# Designing a minibinder against a universal stress protein

The target, a universal stress protein from Desulfovibrionales: MKILAALDLTDNAKAVMQKAVEAAKQQNAQLVLLTVAEDFLDLGDVMDTAGVTDKLYKAAAQAVEAAKAVAKDAGVEAEGVVKQGVSPADLIVEYAGEIGAGLIVLGSRGKKGIERFLLGSVAGKIVTHAPCSVLVIR

The starting binder, 83 residues long: SDSEAVKERKRRLAIAAILRLEEKALKKGANKVVWIIDEEDDEETGLFTVEVLPILEYKDPKTGKIRREPSLLSLPELIAAAN

Predicted structure:
């Protein structure tokens, strides 16, 4: 079984990592760590975006390598993957299907109280279209 | 207030219970399960709380219609349901 952890949808990547590592240990599963870097090349006709797009990819690559090291220190050898594009939800759903993931782990921050279980638009799209079960960390 | 060791134990128990309940749900015909976890340091009690909203999805094999069954659980309720 493969577990796909999407690390950069929200600012709670540490919690996402903790849950994904624990699930991988308990399931004896392969862990794949995914970072999605935004791509602004579609706005290139309005402004020069190549430098920003490249910096975001490099930052995502560094974040994935740091996350792999954290997983290794916790006893899990994880694969690290960077995807770049304009739709994080589509990239995550498509990749989960491509690798045959059995679980997606992702973050979705929101309001407190009675609205605490409402999902943001990216997380909601992933949950709706995912080919497998999804674990959402609030 | 809960120590960091107690919080970590609660986190690990939540994951174990989720994985066991998922296995049971899939065996009973769920198409997939969406799990939403909310963790909080409760300032009034000093306790680390875990709430989980499982949303079991069922797909009718004849029509393709999707039906969803949410049921909010505290950590003790989650563990009891997993046993």
């Amino acid at each position: 079984m493969k577990i796909l952890a999407a690390l950069d949808l929200t600012d709670n990547a540490k919690a996402v990592m903790q849950k994904a590592v624990e699930a991988a240990k308990q399931q004896n599963a392969q862990l794949v760590l995914l970072t999605v870097a935004e791509d602004f090349l579609d706005l290139g006709d309005v402004m020069d975006t190549a430098g920003v797009t490249d910096k975001l990819y490099k930052a995502a690559a560094q974040a994935v390598e740091a996350a792999k090291a954290v997983a290794k220190d916790a006893g899990v050898e994880a694969e690290g993957v960077v995807k770049q594009g304009v739709s994080p939800a589509d990239l995550i759903v498509e990749y989960a299907g491509e690798i045959g993931a059995g679980l997606i782990v992702l973050g979705s921050r929101g309001k407190k109280g009675i609205e605490r279980f409402l999902l943001g638009s990216v997380a909601g799209k992933i949950v709706t279209h995912a080919p497998c079960s999804v674990l959402v960390i609030r | 207030s809960d120590s960091e060791a107690v919080k970590e134990r609660k986190r690990r128990l939540a994951i174990a219970a989720i994985l066991r309940l998922e296995e049971k749900a899939l065996k009973k015909g769920a198409n997939k399960v969406v799990w939403i976890i909310d963790e909080e340091d409760d300032e009034e009690t000093g306790l680390f709380t875990v709430e989980v909203l499982p949303i079991l999805e069922y797909k009718d094999p004849k029509t393709g219609k999707i039906r969803r069954e949410p049921s909010l659980l505290s950590l003790p309720e989650l563990i009891a349901a997993a046993n």

The binder's first helix lies against a target helix bearing K19, E22, A23 and Q26. Its first strand pairs with the target strand running from V134 to I137, and its sheet meets a target loop carrying R116, F117 and L119. Every structure and binding outcome here comes from computational prediction, with nothing measured.

Each mutant is built on the baseline, the best design so far, and compared with it. Substitutions are always in the binder, and the partners they touch are the target's.

## The helix and the sheet

What do L19T, D38Y and L53Y do together? L19 rests on A23, Q26 and Q27, D38 forms a salt bridge with R116 and touches F117 and R138, and L53 leans on F117. The mutant ranks far lower and is dropped. Its pose shifts, T19 and Y53 find no steady partner, and Y38 lies against V136 and R138. Losing anchors on both helix and sheet may be too much.

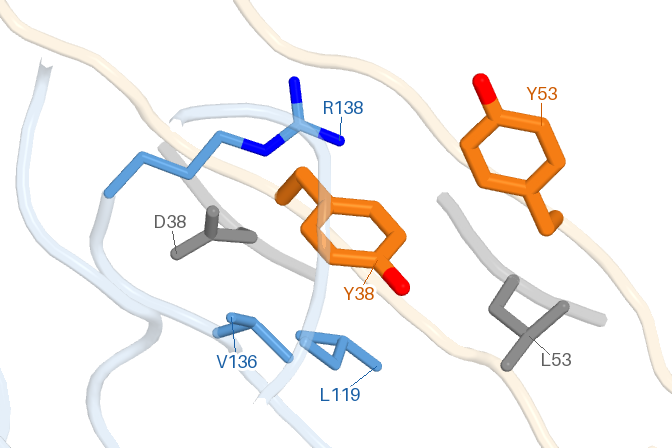
D38Y and L53Y near target L119, V136 and R138, with the old binder overlaid on the new pose, old side chains gray, new ones orange and target residues blue. Here and below, any dashes link polar atoms that lie close in one sampled model; some don't hold up in repeat predictions, and the text doesn't count them.

What about R11I, which replaces an arginine close to the positive K19? Predicted affinity is far higher, and this becomes the baseline. I11 packs against Q18 and K19, although binder R12 loses its salt bridge to target E22. Trading charge repulsion for a nonpolar contact probably explains the gain.

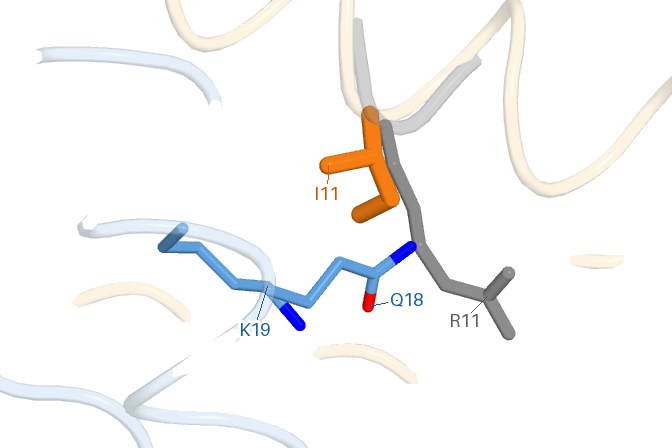
R11I beside target Q18 and K19.

## The paired strands and their neighbors

How do R12K, W35F and I37M fare? R12 touches target E22 and Q26, while W35 and I37 pair with the target strand and rest on L135. The modelled interface improves, and all three are kept. K12 and F35 preserve the old contacts, while M37 moves from L135 to K19 and I137. Its flexible reach may help, though its contribution is not isolated.

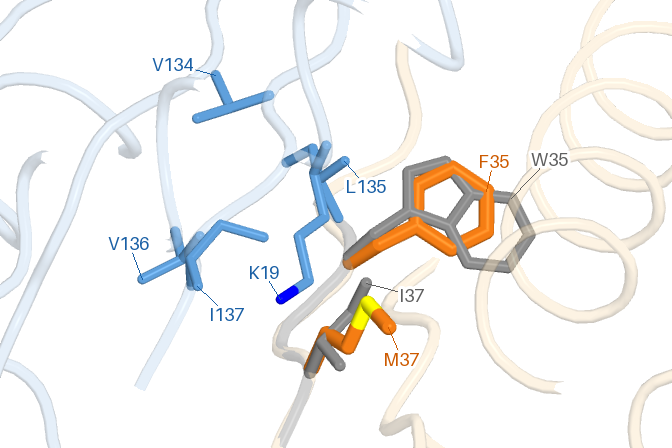
I37M and W35F with target K19 and the V134 to I137 strand.

Do K12N, P54V and N83Q matter? K12 contacts target E22 and Q26, while P54 and N83 have no steady partner. The mutant ranks higher and becomes the baseline. N12 keeps the same partners, and V54 and Q83 gain none. Binder I11 and L19 recover contacts with Q18 and Q26, lost in the previous step, but no substitution clearly accounts for the result.

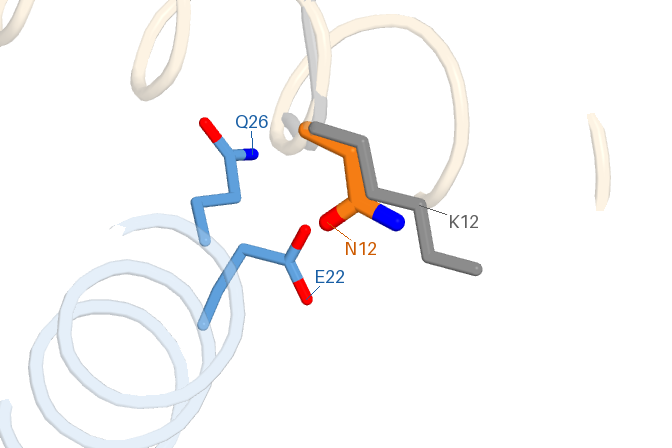
K12N next to target E22 and Q26.

What happens with N12K, V33P and F35G? N12 touches target E22 and Q26, V33 hydrogen-bonds to S133 and V134, and F35 covers L135. This mutant underperforms in silico and is discarded. K12 keeps its contacts, but P33, lacking a backbone NH, loses the S133 bond, and G35 leaves L135. Proline and glycine both tend to destabilize strands, a likely cause here.

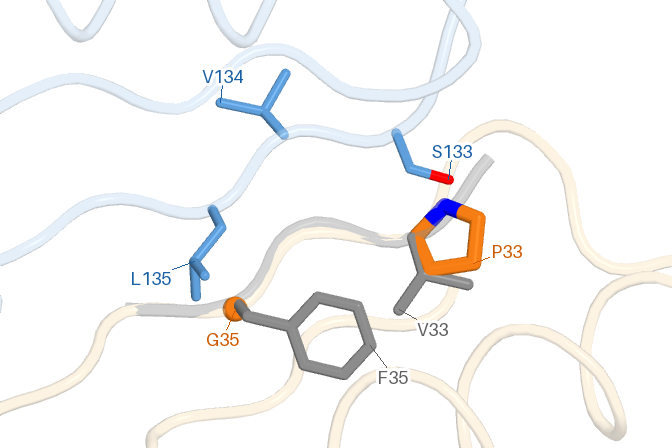
F35G and V33P opposite target S133, V134 and L135.

## The helix flank and S133

Where do A16V, E22Q and M37L lead? A16 has a backbone hydrogen bond to Q26, binder E22 bonds to S133, and M37 touches K19 and I137. Predicted affinity is about the same, so the baseline stays. V16 packs on Q26 and Q22 adds a bond to the G102 backbone, while L37 keeps only its strand pairing. Gains and losses may cancel.

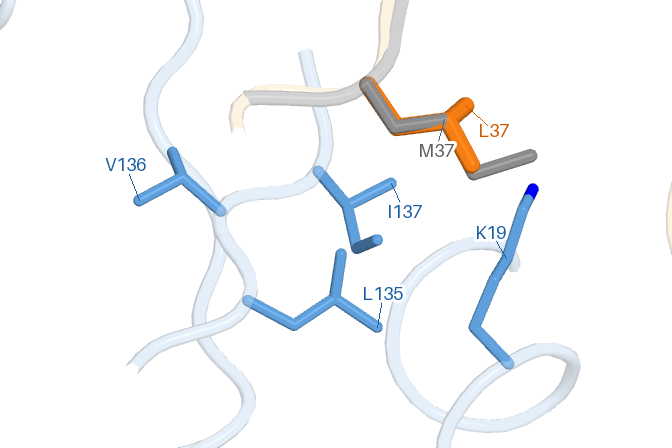
M37L near target K19, L135, V136 and I137.

And L19M, F35L and L72V? L19 sits on A23, Q26 and Q27, F35 on L135, and L72 on F117. The ranking hardly moves, and none is adopted. M19 shifts to Q27 and L103, L35 and V72 keep their partners, and binder D38 loses its bridge to R116. These positions seem to accept other nonpolar shapes.

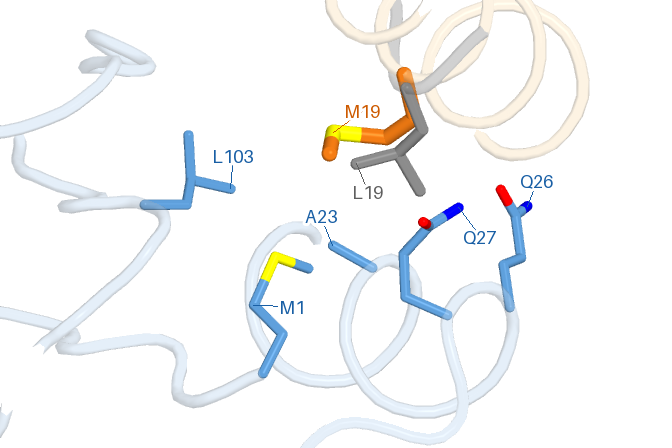
L19M among target A23, Q26, Q27 and L103.

What comes of E22K, V34I and E39A? Binder E22 bonds to S133, V34 touches V127, and E39 forms a salt bridge with K19. The mutant performs comparably in silico, leaving the baseline in place. K22 touches S133 without the hydrogen bond, I34 stays on V127, and A39 has no steady contact. Neither lost polar interaction appears essential.

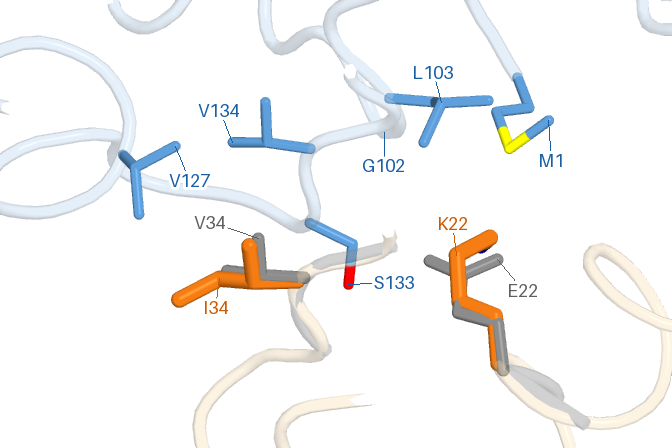
E22K and V34I near target G102, L103, V127 and S133.

## Along the first strand

How does the strand take V33K, I36W and D38Y? V33 bonds to S133 and V134, I36 nestles among F117, L119, V136 and R138, and D38 now bridges both R116 and R138. The mutant is predicted to bind more weakly and is set aside. K33 loses the S133 bond, W36 and binder L72 lose F117, and Y38 hydrogen-bonds to the R116 backbone but forms no salt bridges. Crowding and lost charge pairing are both plausible causes.

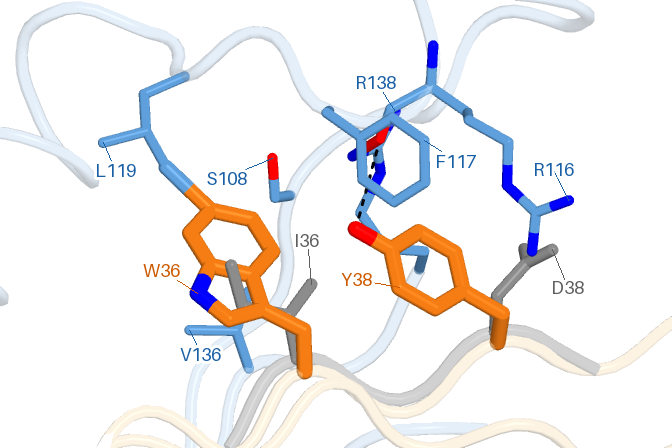
I36W and D38Y amid target R116, F117, L119, V136 and R138.

What about V33A, V34I and M37Y, where the old residues meet S133 and V134, V127, and K19 and I137, respectively? The modelled interface holds level, and the baseline stands. All three keep their contacts. Position 33 seems to work through its backbone, and position 37 has room for a ring.

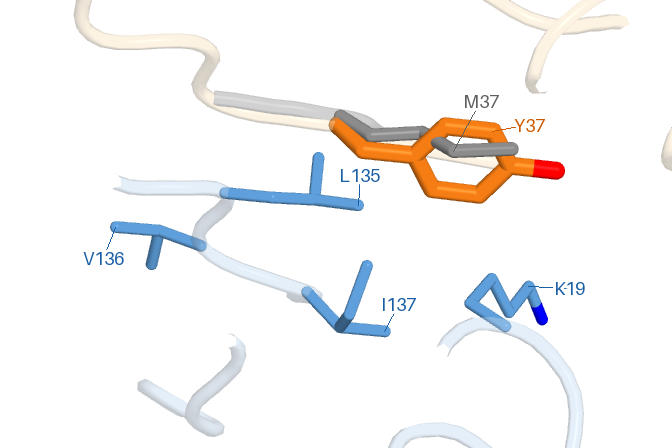
M37Y beside target K19 and I137.

Does E39Q, which neutralizes the salt bridge partner of K19, make a difference? Predicted affinity is essentially unchanged, and E39 stays. Q39 hydrogen-bonds to K19 instead. Together with the earlier alanine, this suggests the charge is optional.

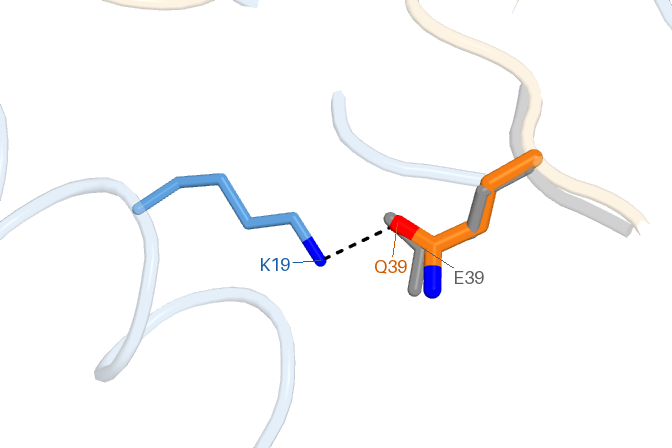
E39Q facing target K19.

What follows from N12K, A16T and I36L? N12 touches target E22 and Q26, A16 bonds to Q26, and I36 sits among F117, L119, V136 and R138. The mutant ranks about level and is not kept. K12 retains its partners, T16 adds a hydrogen bond to Q26, and L36 lets go of R138. Unlike tryptophan, leucine preserves the F117 contact, which may be why it is tolerated.

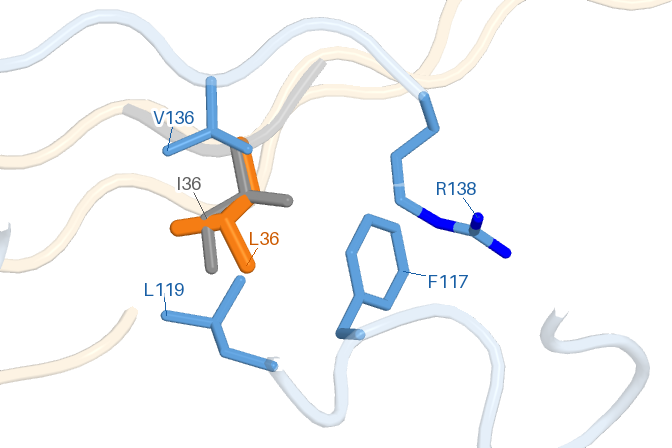
I36L with target F117, L119, V136 and R138.

## Around the target's K19

How do I15A, M37R and E51Q play out? I15 lies across target K19, E22 and A23, M37 touches K19 and I137, and E51 forms a salt bridge with R116. The modelled interface deteriorates, so the baseline remains. A15 only grazes the target helix, and binder I11 and N12 lose their packing too. R37 puts a positive charge near K19, and Q51 holds R116 by just a hydrogen bond. Any of these could contribute.

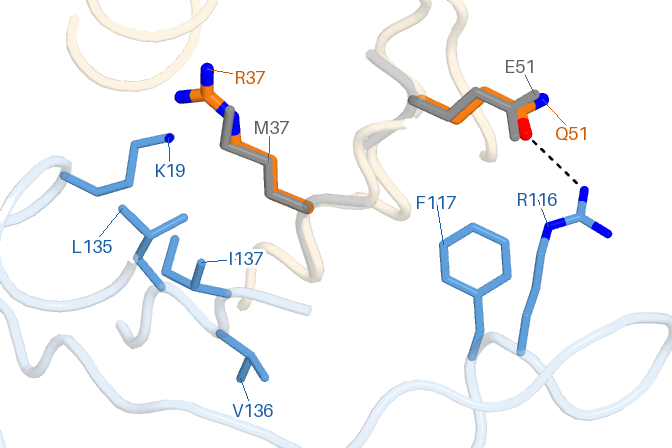
M37R and E51Q with target K19, R116, F117 and I137.

What does M37W do in place of the methionine touching K19 and I137? The ranking is about the same, and M37 stays. W37 keeps both partners and adds L135, but binder I11, L19 and D38 lose packing on Q18, Q26 and R138, respectively. The bulk seems to fit without net benefit.

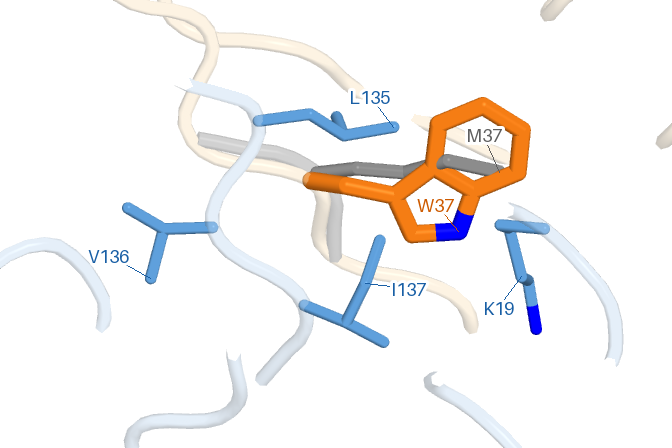
W37, from M37W, against target K19, L135 and I137.

What of I11L, I18L and E22D? I11 touches Q18 and K19, binder I18 brushes L135, and binder E22 bonds to S133. Predicted affinity barely changes, and none is carried forward. L11 keeps K19 but not Q18, L18 settles on L135, and D22 retains the hydrogen bond. Either nonpolar residue seems adequate at position 11.

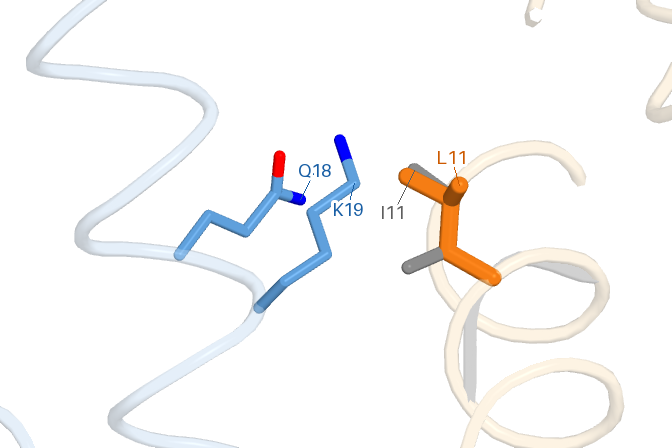
I11L near target Q18 and K19.

How do N12K, E22D and D60N compare? N12 contacts target E22 and Q26, binder E22 bonds to S133, and D60 has no steady partner. The mutant ties with the baseline, which is retained. K12 keeps its contacts, D22 keeps the hydrogen bond, and N60 gains nothing. This casts doubt on asparagine at position 12 as the source of the earlier gain.

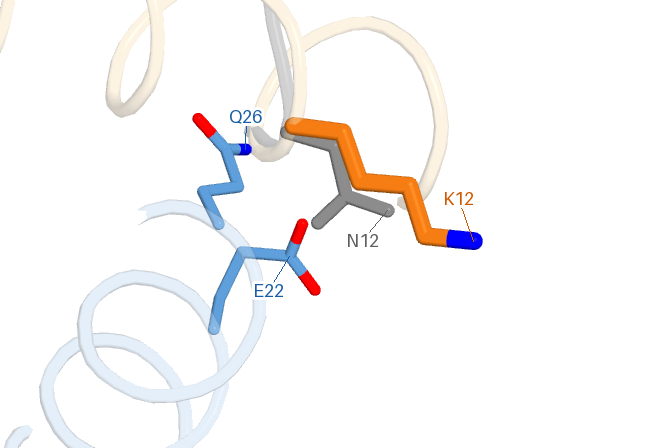
N12K alongside target E22 and Q26.

## The whole interface

The best design carries R11I, R12N, W35F, I37M, P54V and N83Q. It ranks far higher than the start, with a confidently predicted interface.

Its sequence: SDSEAVKERKINLAIAAILRLEEKALKKGANKVVFIMDEEDDEETGLFTVEVLVILEYKDPKTGKIRREPSLLSLPELIAAAQ

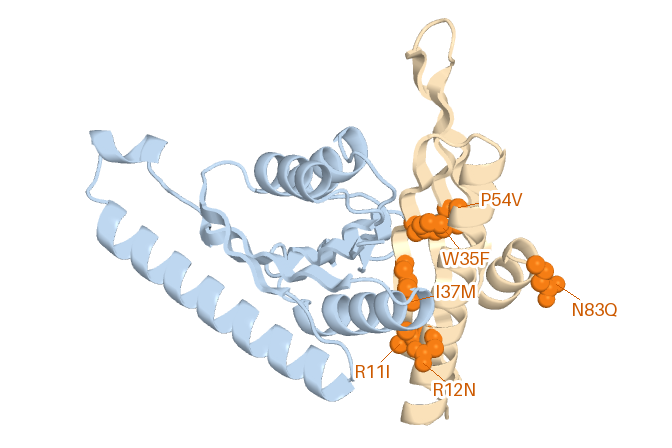
The final complex, with the target pale blue, the binder pale orange and side chains that differ from the start as orange spheres.

The predictions favor uncharged, nonpolar side chains around the target's K19. The clearest evidence is at binder position 11, where isoleucine far outranks arginine. Position 37 accepts methionine, leucine or an aromatic ring, and positions 15 and 19 appear to need substantial nonpolar side chains against the target helix.

They also favor an intact binder strand from 33 to 37, with nonpolar residues at 34 and 35 covering V127 and L135, and isoleucine or leucine at 36. Binder L53 and L72 cover F117, while the acidic D38 and E51 pair with nearby target arginines. Positions 12, 16, 22 and 39 look permissive.

Positive charge beside K19 is the best-supported thing to avoid. Proline or glycine in the paired strand, large rings at 36 or 38, and smaller side chains at 15 or 19 also accompany lower rankings, though each is tested only alongside other substitutions.